Mutating a minibinder against a DoxX-like family protein

The target, a DoxX-like family protein from Bacteroidota: MNQKTTKLLYRISTGLLTALMLMSATMYFAQYEMVSEVFTKLGYPTYIIYPLAIAKYLGLIAIWTNFSPKLKEWAYAGFFFDILLAMSAHVNINDGEFIPSSIGLLLVLTSYYFNRKLEKENNQAEVPVA

The starting binder, 68 residues long: SPPPGGLFFRLGMLMFRRHMYLMRRLKKLQAKRKRLEEEFEKTGDPEVEKEIEAIKDENHKLVVQMMP

Predicted structure:
């Protein structure tokens, strides 16, 4: 797969992941009471709702600024475990609602895969000599 | 060959449309729930309480779809 296609797939997967995380994090603030009822049903403490929303915003900042590859790795790990725990909680209470978390998990893995592929290709690229 | 950006835009618009639909549905259910809770405070009617519980279940399903 050429580098143009890899960049495109990275942008698509990361853009969709961004939309998903922005919408969910914003909903944590906009609909806190409803989100609290859901967290309680899932067995999670409600005090983590606002810190988790903030962490989602910070993770997106780390991904889009490209300030540090280490911070990007932390952001991907954070999103991965956040969504994995959400999916696990839905399976645990048997509410049948694990599919949105599964889609989110696929987006994280896809975005991470293409980010790593682009980083490897950039590190291996030689500067053309004129 | 057509640019893949058209596919990304269409998928983003579908996600946004779906999210806005779910938000509107949630707002309608919240308004109905508030009215029913006020009625239950006045009457104690078990049928009103049953309707409130049905709305709570629907709210859970809607919110989860917006929280992956």
């Amino acid at each position: 797969m050429n580098q143009k296609t890899t960049k495109l797939l990275y942008r698509i997967s990361t853009g969709l992941l961004t939309a998903l995380m922005l919408m969910s994090a914003t909903m944590y603030f906009a609909q806190y009471e409803m989100v609290s009822e859901v967290f309680t049903k899932l067995g999670y403490p409600t005090y983590i709702i606002y810190p988790l929303a903030i962490a989602k915003y910070l993770g997106l900042i780390a991904i889009w600024t490209n300030f540090s590859p280490k911070l990007k790795e932390w952001a991907y790990a954070g999103f991965f475990f956040d969504i994995l725990l959400a999916m696990s909680a839905h399976v645990n209470i048997n509410d049948g609602e694990f599919i949105p978390s599964s889609i989110g998990l696929l987006l994280v893995l896809t975005s991470y895969y293409f980010n790593r592929k682009l980083e490897k290709e950039n590190n291996q690229a030689e500067v053309p000599v004129a | 060959s057509p640019p893949p950006g058209g596919l990304f835009f269409r998928l983003g618009m579908l996600m946004f449309r779906r999210h806005m639909y779910l938000m509107r549905r949630l707002k309608k259910l919240q308004a109905k729930r508030k009215r029913l809770e006020e009625e239950f405070e006045k009457t104690g009617d078990p049928e009103v309480e049953k309707e409130i519980e049905a709305i709570k279940d629907e709210n859970h399903k809607l919110v989860v779809q917006m929280m992956p």

The site was mostly helical. It ran from a hydrophobic stretch (target I12, L16, L20, M23 and M27), past Q31, to a patch formed by M34, V35, V38 and F39, with E37 and K41 alongside and H90 and E97 on another side. The binder presented two helices. The first followed the hydrophobic stretch and reached target M34 and E37, while the end of the second lay against target M27, V38, H90 and E97.

All structures and binding outcomes here were computed, not measured. Each trial was made on the template, meaning the best design up to that point, and compared with it. Mutations always refer to the binder.

Trial 1 introduced V64A and P68A, which were predicted to strengthen binding. Near the end of the second helix, V64 had packed against target H90 and E97, and alanine kept only E97. At the C-terminus, A68 kept the proline's contact with target L20 but let go of P100. Binder H60 traded a hydrogen bond to target D95 for one to E37, and binder D57 lost its salt bridge to target K41. Smaller side chains may have let this end settle more comfortably. Both alanines entered the template.

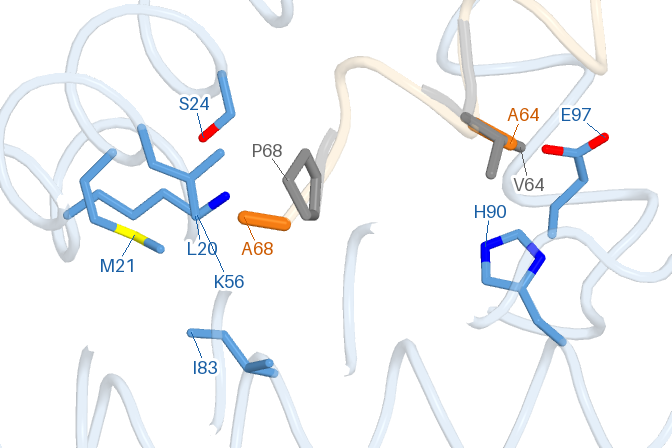
P68A and V64A near target L20, H90 and E97, with old side chains in gray, new ones in orange and target residues in blue. Each close-up shows one of several predicted models, with close polar atoms joined by dashes; only those that persist from model to model count as bonds in the text.

Trial 2 combined R18M, L26G and A64L, and ranked far worse. No reliable pose emerged, so the new contacts could not be read. Binder R18 had only grazed target P100, but L26, in the first helix, had rested on target Q31. Glycine removes that side chain and favors helices poorly, while leucine adds bulk at position 64. Either could have contributed.

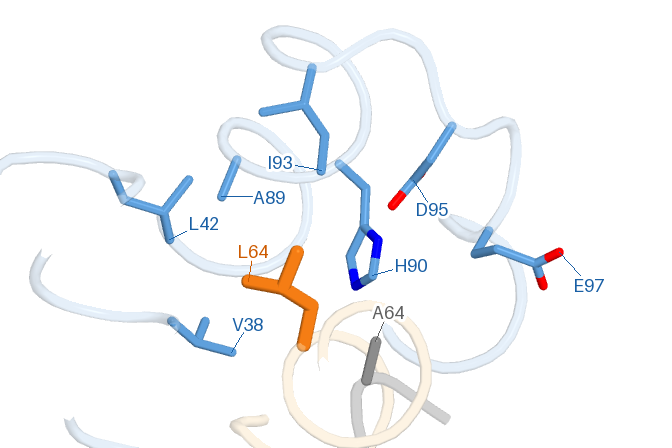
A64L among target V38, H90, I93 and E97.

Trial 3 made L14A, F16Y and K27N in the first helix, for a predicted gain. None of the old residues had held a steady contact with the target. A14 still had none, Y16 brushed target M23, and N27 formed a hydrogen bond to target Q31. That pairing of amides is the most visible explanation, although the trial did not isolate it. All three mutations were carried forward.

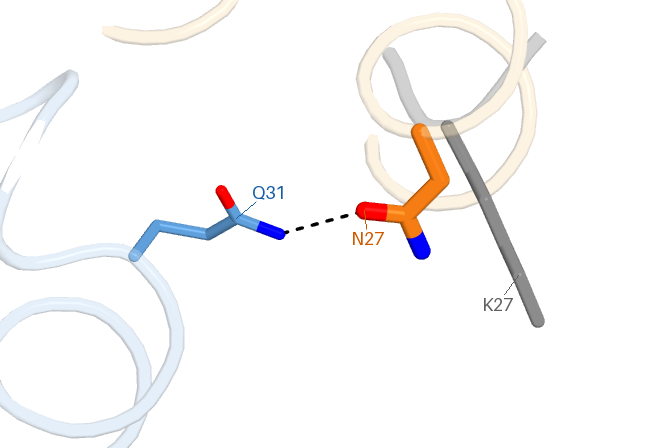
K27N beside target Q31.

In trial 4, L26E and A64R were predicted to destabilize the complex severely, again leaving no trustworthy pose. Binder L26 had packed against target Q31 and M34, and A64 against target E97. A carboxylate is a poor partner for methionine, and although arginine could in principle pair with E97, it may have been too large to fit.

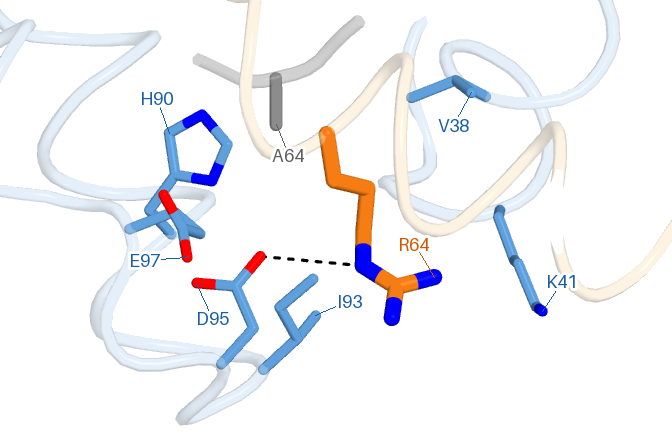
A64R with target V38, K41, H90, D95 and E97.

Trial 5 restored the original residues with A64V and A68P, and the predicted loss was large. V64 regained target H90, while P68 touched target L20 and M21 just as alanine had. Binder H60 gave up its hydrogen bond to target E37 and packed against K41 instead. This mirrored trial 1, suggesting that the alanine pair let H60 engage E37, and that this was worth more than the extra packing.

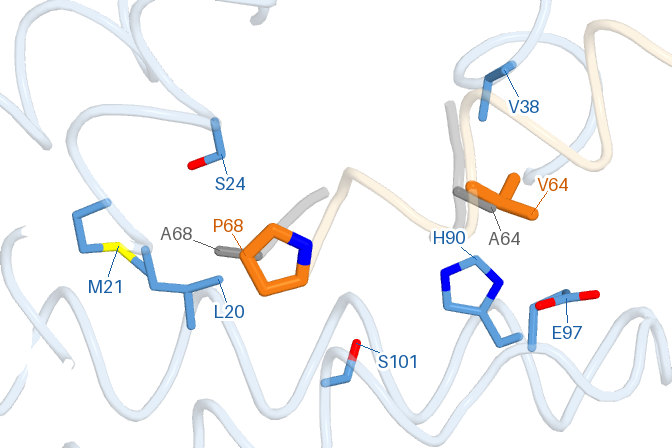
A68P and A64V near target L20, M21, H90 and E97.

Trial 6 paired F8G with N59Q and was predicted to boost binding substantially. Early in the first helix, F8 had packed against target I12, G15 and L16, whereas glycine scarcely reached I12 and L16. In the second helix, Q59 lay on target M34 as asparagine had. These contacts do not explain the gain. The ring may have hindered the seating of the first helix, or glutamine's greater helix propensity may have helped the second. This design became the template.

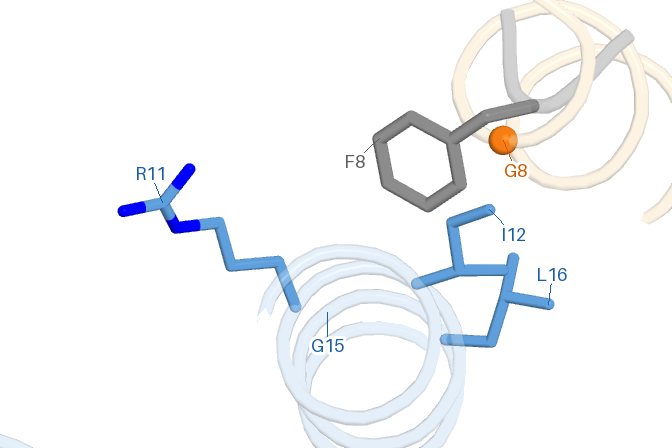
F8G opposite target I12, G15 and L16.

Trial 7, with H19W and R33N, ranked much worse. In the middle of the first helix, W19 packed on target M23 as histidine had, but binder M15 lost its own contact with that methionine. N33 could not replace the arginine's salt bridge to target E37, and a new bridge from binder K56 to E37 did not rescue the design. Crowding at position 19 and the lost charge at 33 are both plausible causes.

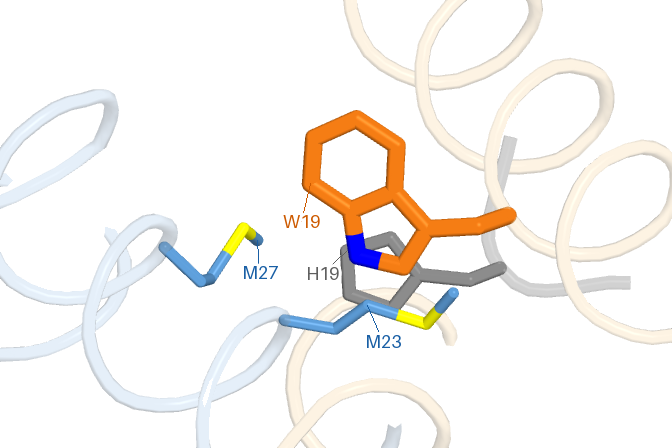
H19W beside target M23 and M27.

Trial 8 tested L26K and Q65K, which were predicted to weaken binding sharply. The new contacts looked attractive: K26 hydrogen-bonded to target Q31, and K65, in the second helix, turned simple packing against target E97 into a salt bridge. However, position 26 no longer touched target M34, and binder N27 lost its bond to Q31. Exposed polar pairs compete with water and may have been poor compensation for the leucine's hydrophobic contact.

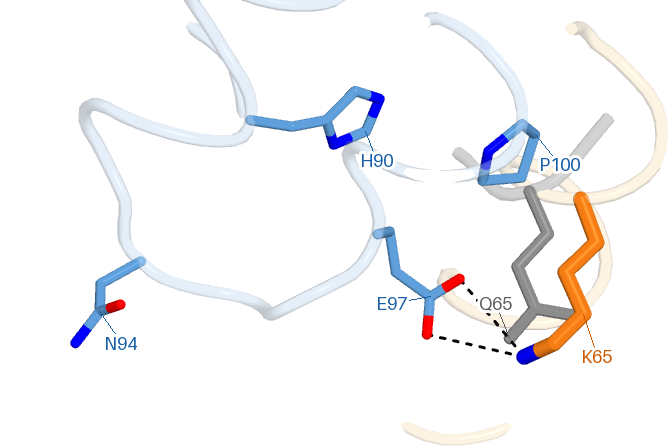
Q65K near target H90, N94, E97 and P100.

With M15F and L26Q, trial 9 gave a large predicted loss. Binder M15 had lain across target L16, L20 and M23, but phenylalanine left them for target I103 and L107. Q26 hydrogen-bonded to target Q31 and, like the lysine before it, abandoned M34. The flexible methionine probably followed the hydrophobic stretch better than a rigid ring, though the two mutations could not be separated.

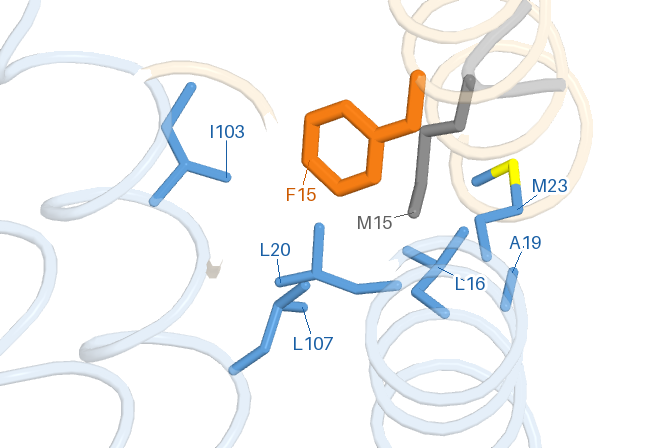
M15F with target L16, L20, M23, I103 and L107.

Trial 10 brought in L11F and H19N and was predicted to diminish binding greatly. Both first-helix positions kept their partners, F11 on target L16 and N19 on target M23, yet binder M15 again lost M23. With both a smaller and a larger residue at position 19 accompanying that loss, histidine may have offered a particular fit, rather than simply bulk.

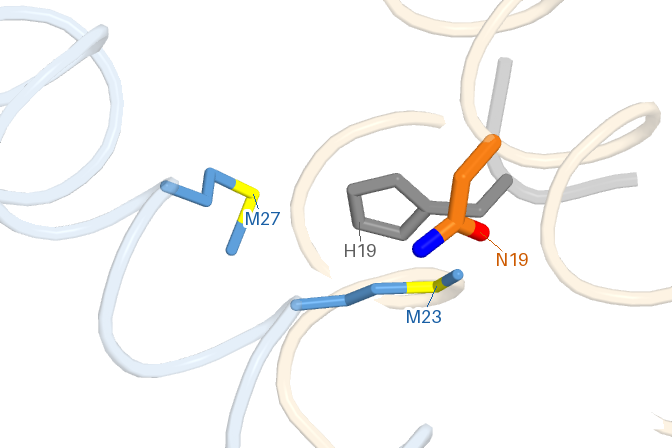
H19N next to target M23 and M27.

Trial 11 used G12Y and A64N, and ranked worse. Binder G12 had only skimmed target L16, and tyrosine packed on target A19. N64 packed against target H90 and E97, but the backbone hydrogen bond that A64 made to H90 in this template disappeared. A small residue at 64 may be what allows the main chain to approach that histidine.

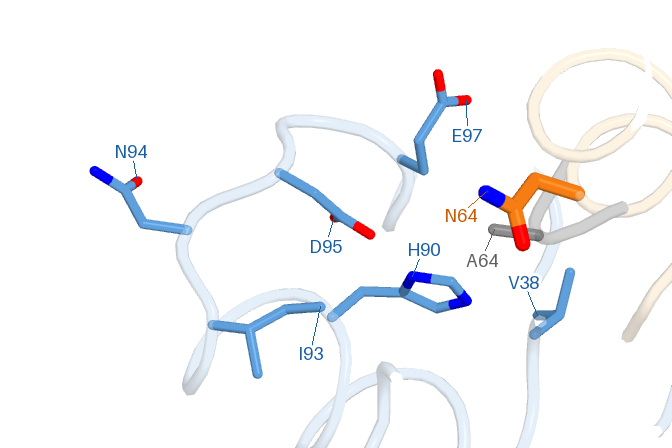
A64N among target V38, H90, N94 and E97.

Trial 12 made G12R and A68G, leaving predicted binding about the same. R12 lay against target G15 and L16, so that position could accept a long side chain. The terminal alanine had lightly touched target L20, I83 and A86, while glycine made a backbone hydrogen bond to target K56. The changes were either minor or offsetting, and the template was kept.

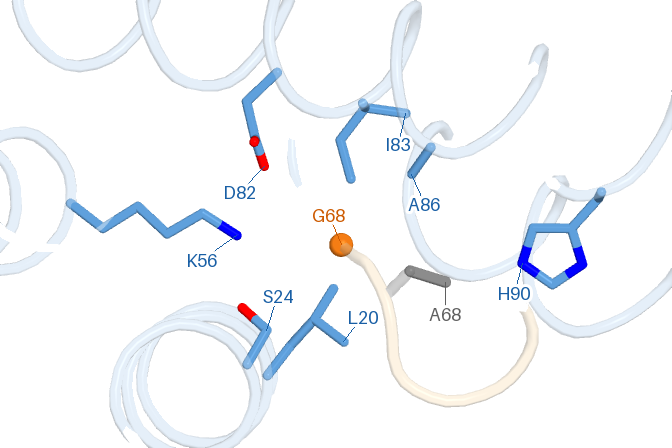
A68G near target L20, K56, I83 and A86.

In trial 13, N27D and M66L made no appreciable difference to the ranking. D27 preserved the hydrogen bond to target Q31, and L66, late in the second helix, packed on target M27 as methionine had. Each replacement apparently did the old residue's job, and neither was adopted.

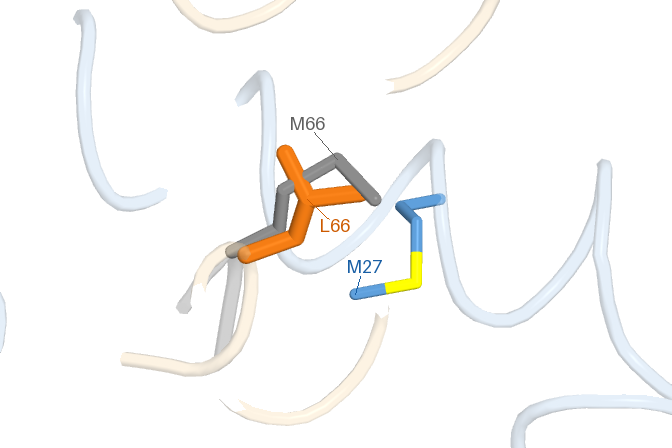
M66L against target M27.

Trial 14 combined R18W, Q65S and A68Y, which were predicted to destabilize the complex. W18 lost the arginine's faint contact with target P100, and S65 barely reached target E97, on which glutamine had packed. Y68 spread over target L20, M21, S24, P100 and S101 and made a backbone hydrogen bond to target K56. That broader footprint either failed to offset the other changes or was itself an awkward fit.

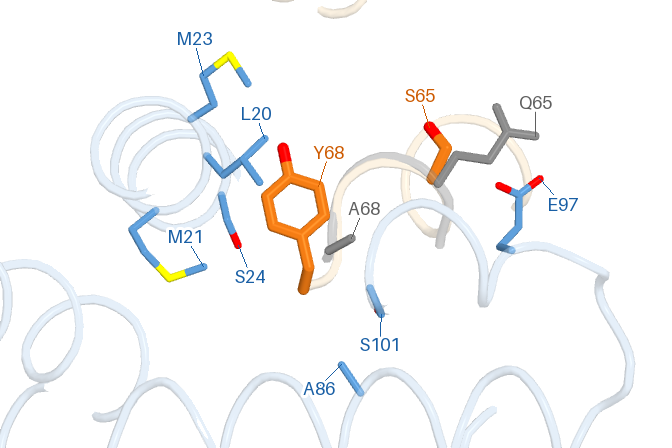
A68Y and Q65S with target L20, M21, S24, E97 and S101.

Trial 15 introduced L11M and G12H, for a predicted loss. M11 retained the leucine's contact with target L16, and H12 only brushed target G15, L16 and A19. One helical turn along, binder M15 lost target M23. Since tyrosine at 12 had also appeared in a poorer design while arginine was tolerated, a ring may be harder to accommodate there than a flexible chain.

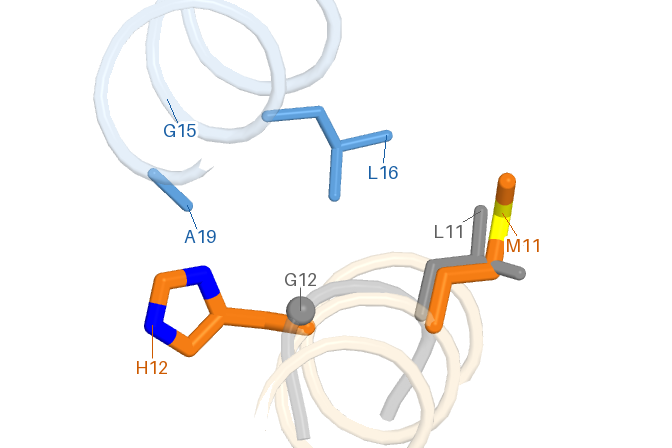
G12H and L11M opposite target G15, L16 and A19.

Trial 16 carried Y16H and R18Y and was predicted to weaken binding. Y16 had packed on target M23 in this template, but neither new residue held a steady contact. Binder L11 also lost target L16, and binder M15 lost target L20 and M23, suggesting that this part of the first helix had loosened from the hydrophobic stretch.

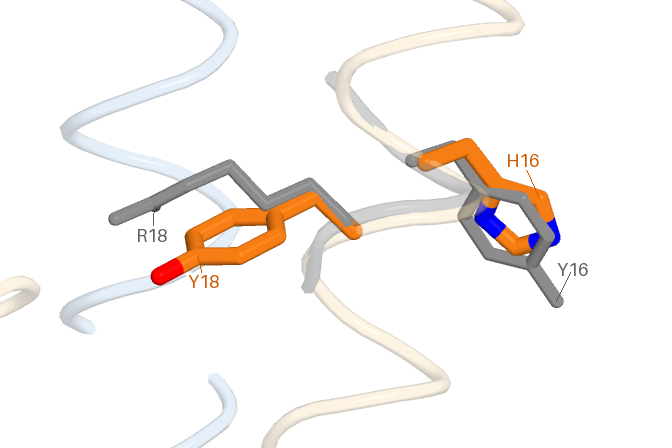
Y16H and R18Y, with the old binder laid onto the new pose and no target residue close enough to be drawn.

Trial 17 made M15W, H19W and Q30Y, and ranked far worse. W15 touched target A19 and M23 but gave up L16 and L20, while W19 packed on target M23 and T26. Y30 kept the glutamine's contact with target M34, but binder L26 lost its own. Three large rings on one face probably disturbed the seating of the helix.

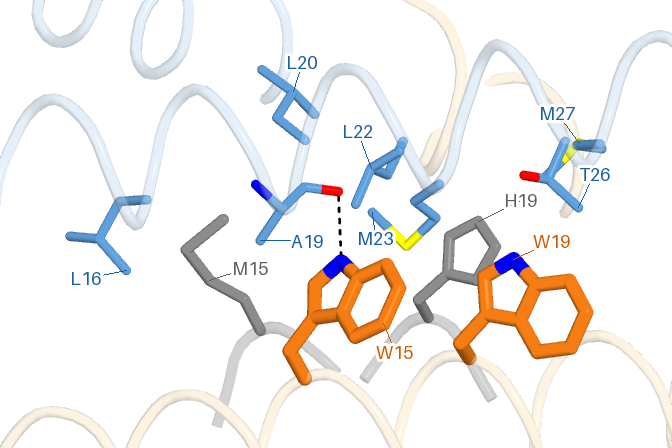
M15W and H19W along target L16, A19, L20, M23 and T26.

The best design overall came from trial 6 and carried F8G, L14A, F16Y, K27N, N59Q, V64A and P68A. It ranked far better than the start, and its interface was predicted with confidence.

Its sequence: SPPPGGLGFRLGMAMYRRHMYLMRRLNKLQAKRKRLEEEFEKTGDPEVEKEIEAIKDEQHKLVAQMMA

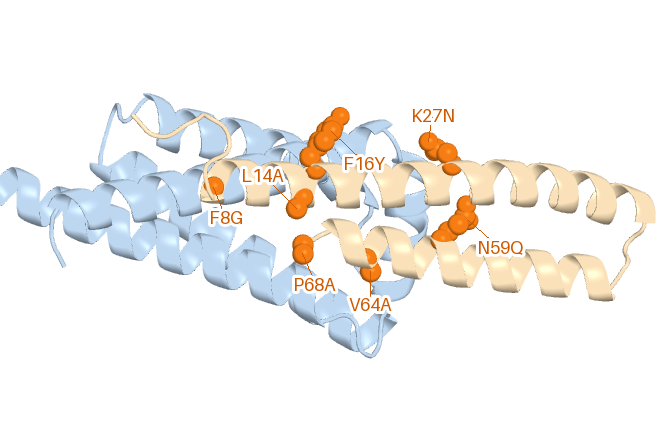
The whole final complex, with the target in pale blue, the binder in pale orange and side chains that differ from the start as orange spheres.

Because mutations always came in groups, the preferences of single positions remain inferences. Along target L16, L20 and M23, the predictions favored binder L11, a flexible M15, Y16 and H19, with glycine retained at 8. Around target Q31 and M34, they favored leucine at 26, flanked by Q30 and Q59, and a short hydrogen-bonding residue at 27, either asparagine or aspartate. Target E37 was met by a salt bridge from binder R33 and a hydrogen bond from binder H60.

At the end of the second helix, the favored designs put hydrophobic side chains at 63, 66 and 67, covering target M27, M34, V35, V38, F39 and A89. They kept alanine at 64 beside target H90, glutamine at 65 against target E97, and alanine or glycine at 68. The predictions argued against glycine or polar residues at 26, rings at 12, 15 or 18, replacing H19, and enlarging 64 or 68. Added bulk and new polar contacts were repeatedly not enough when the existing fit was disturbed.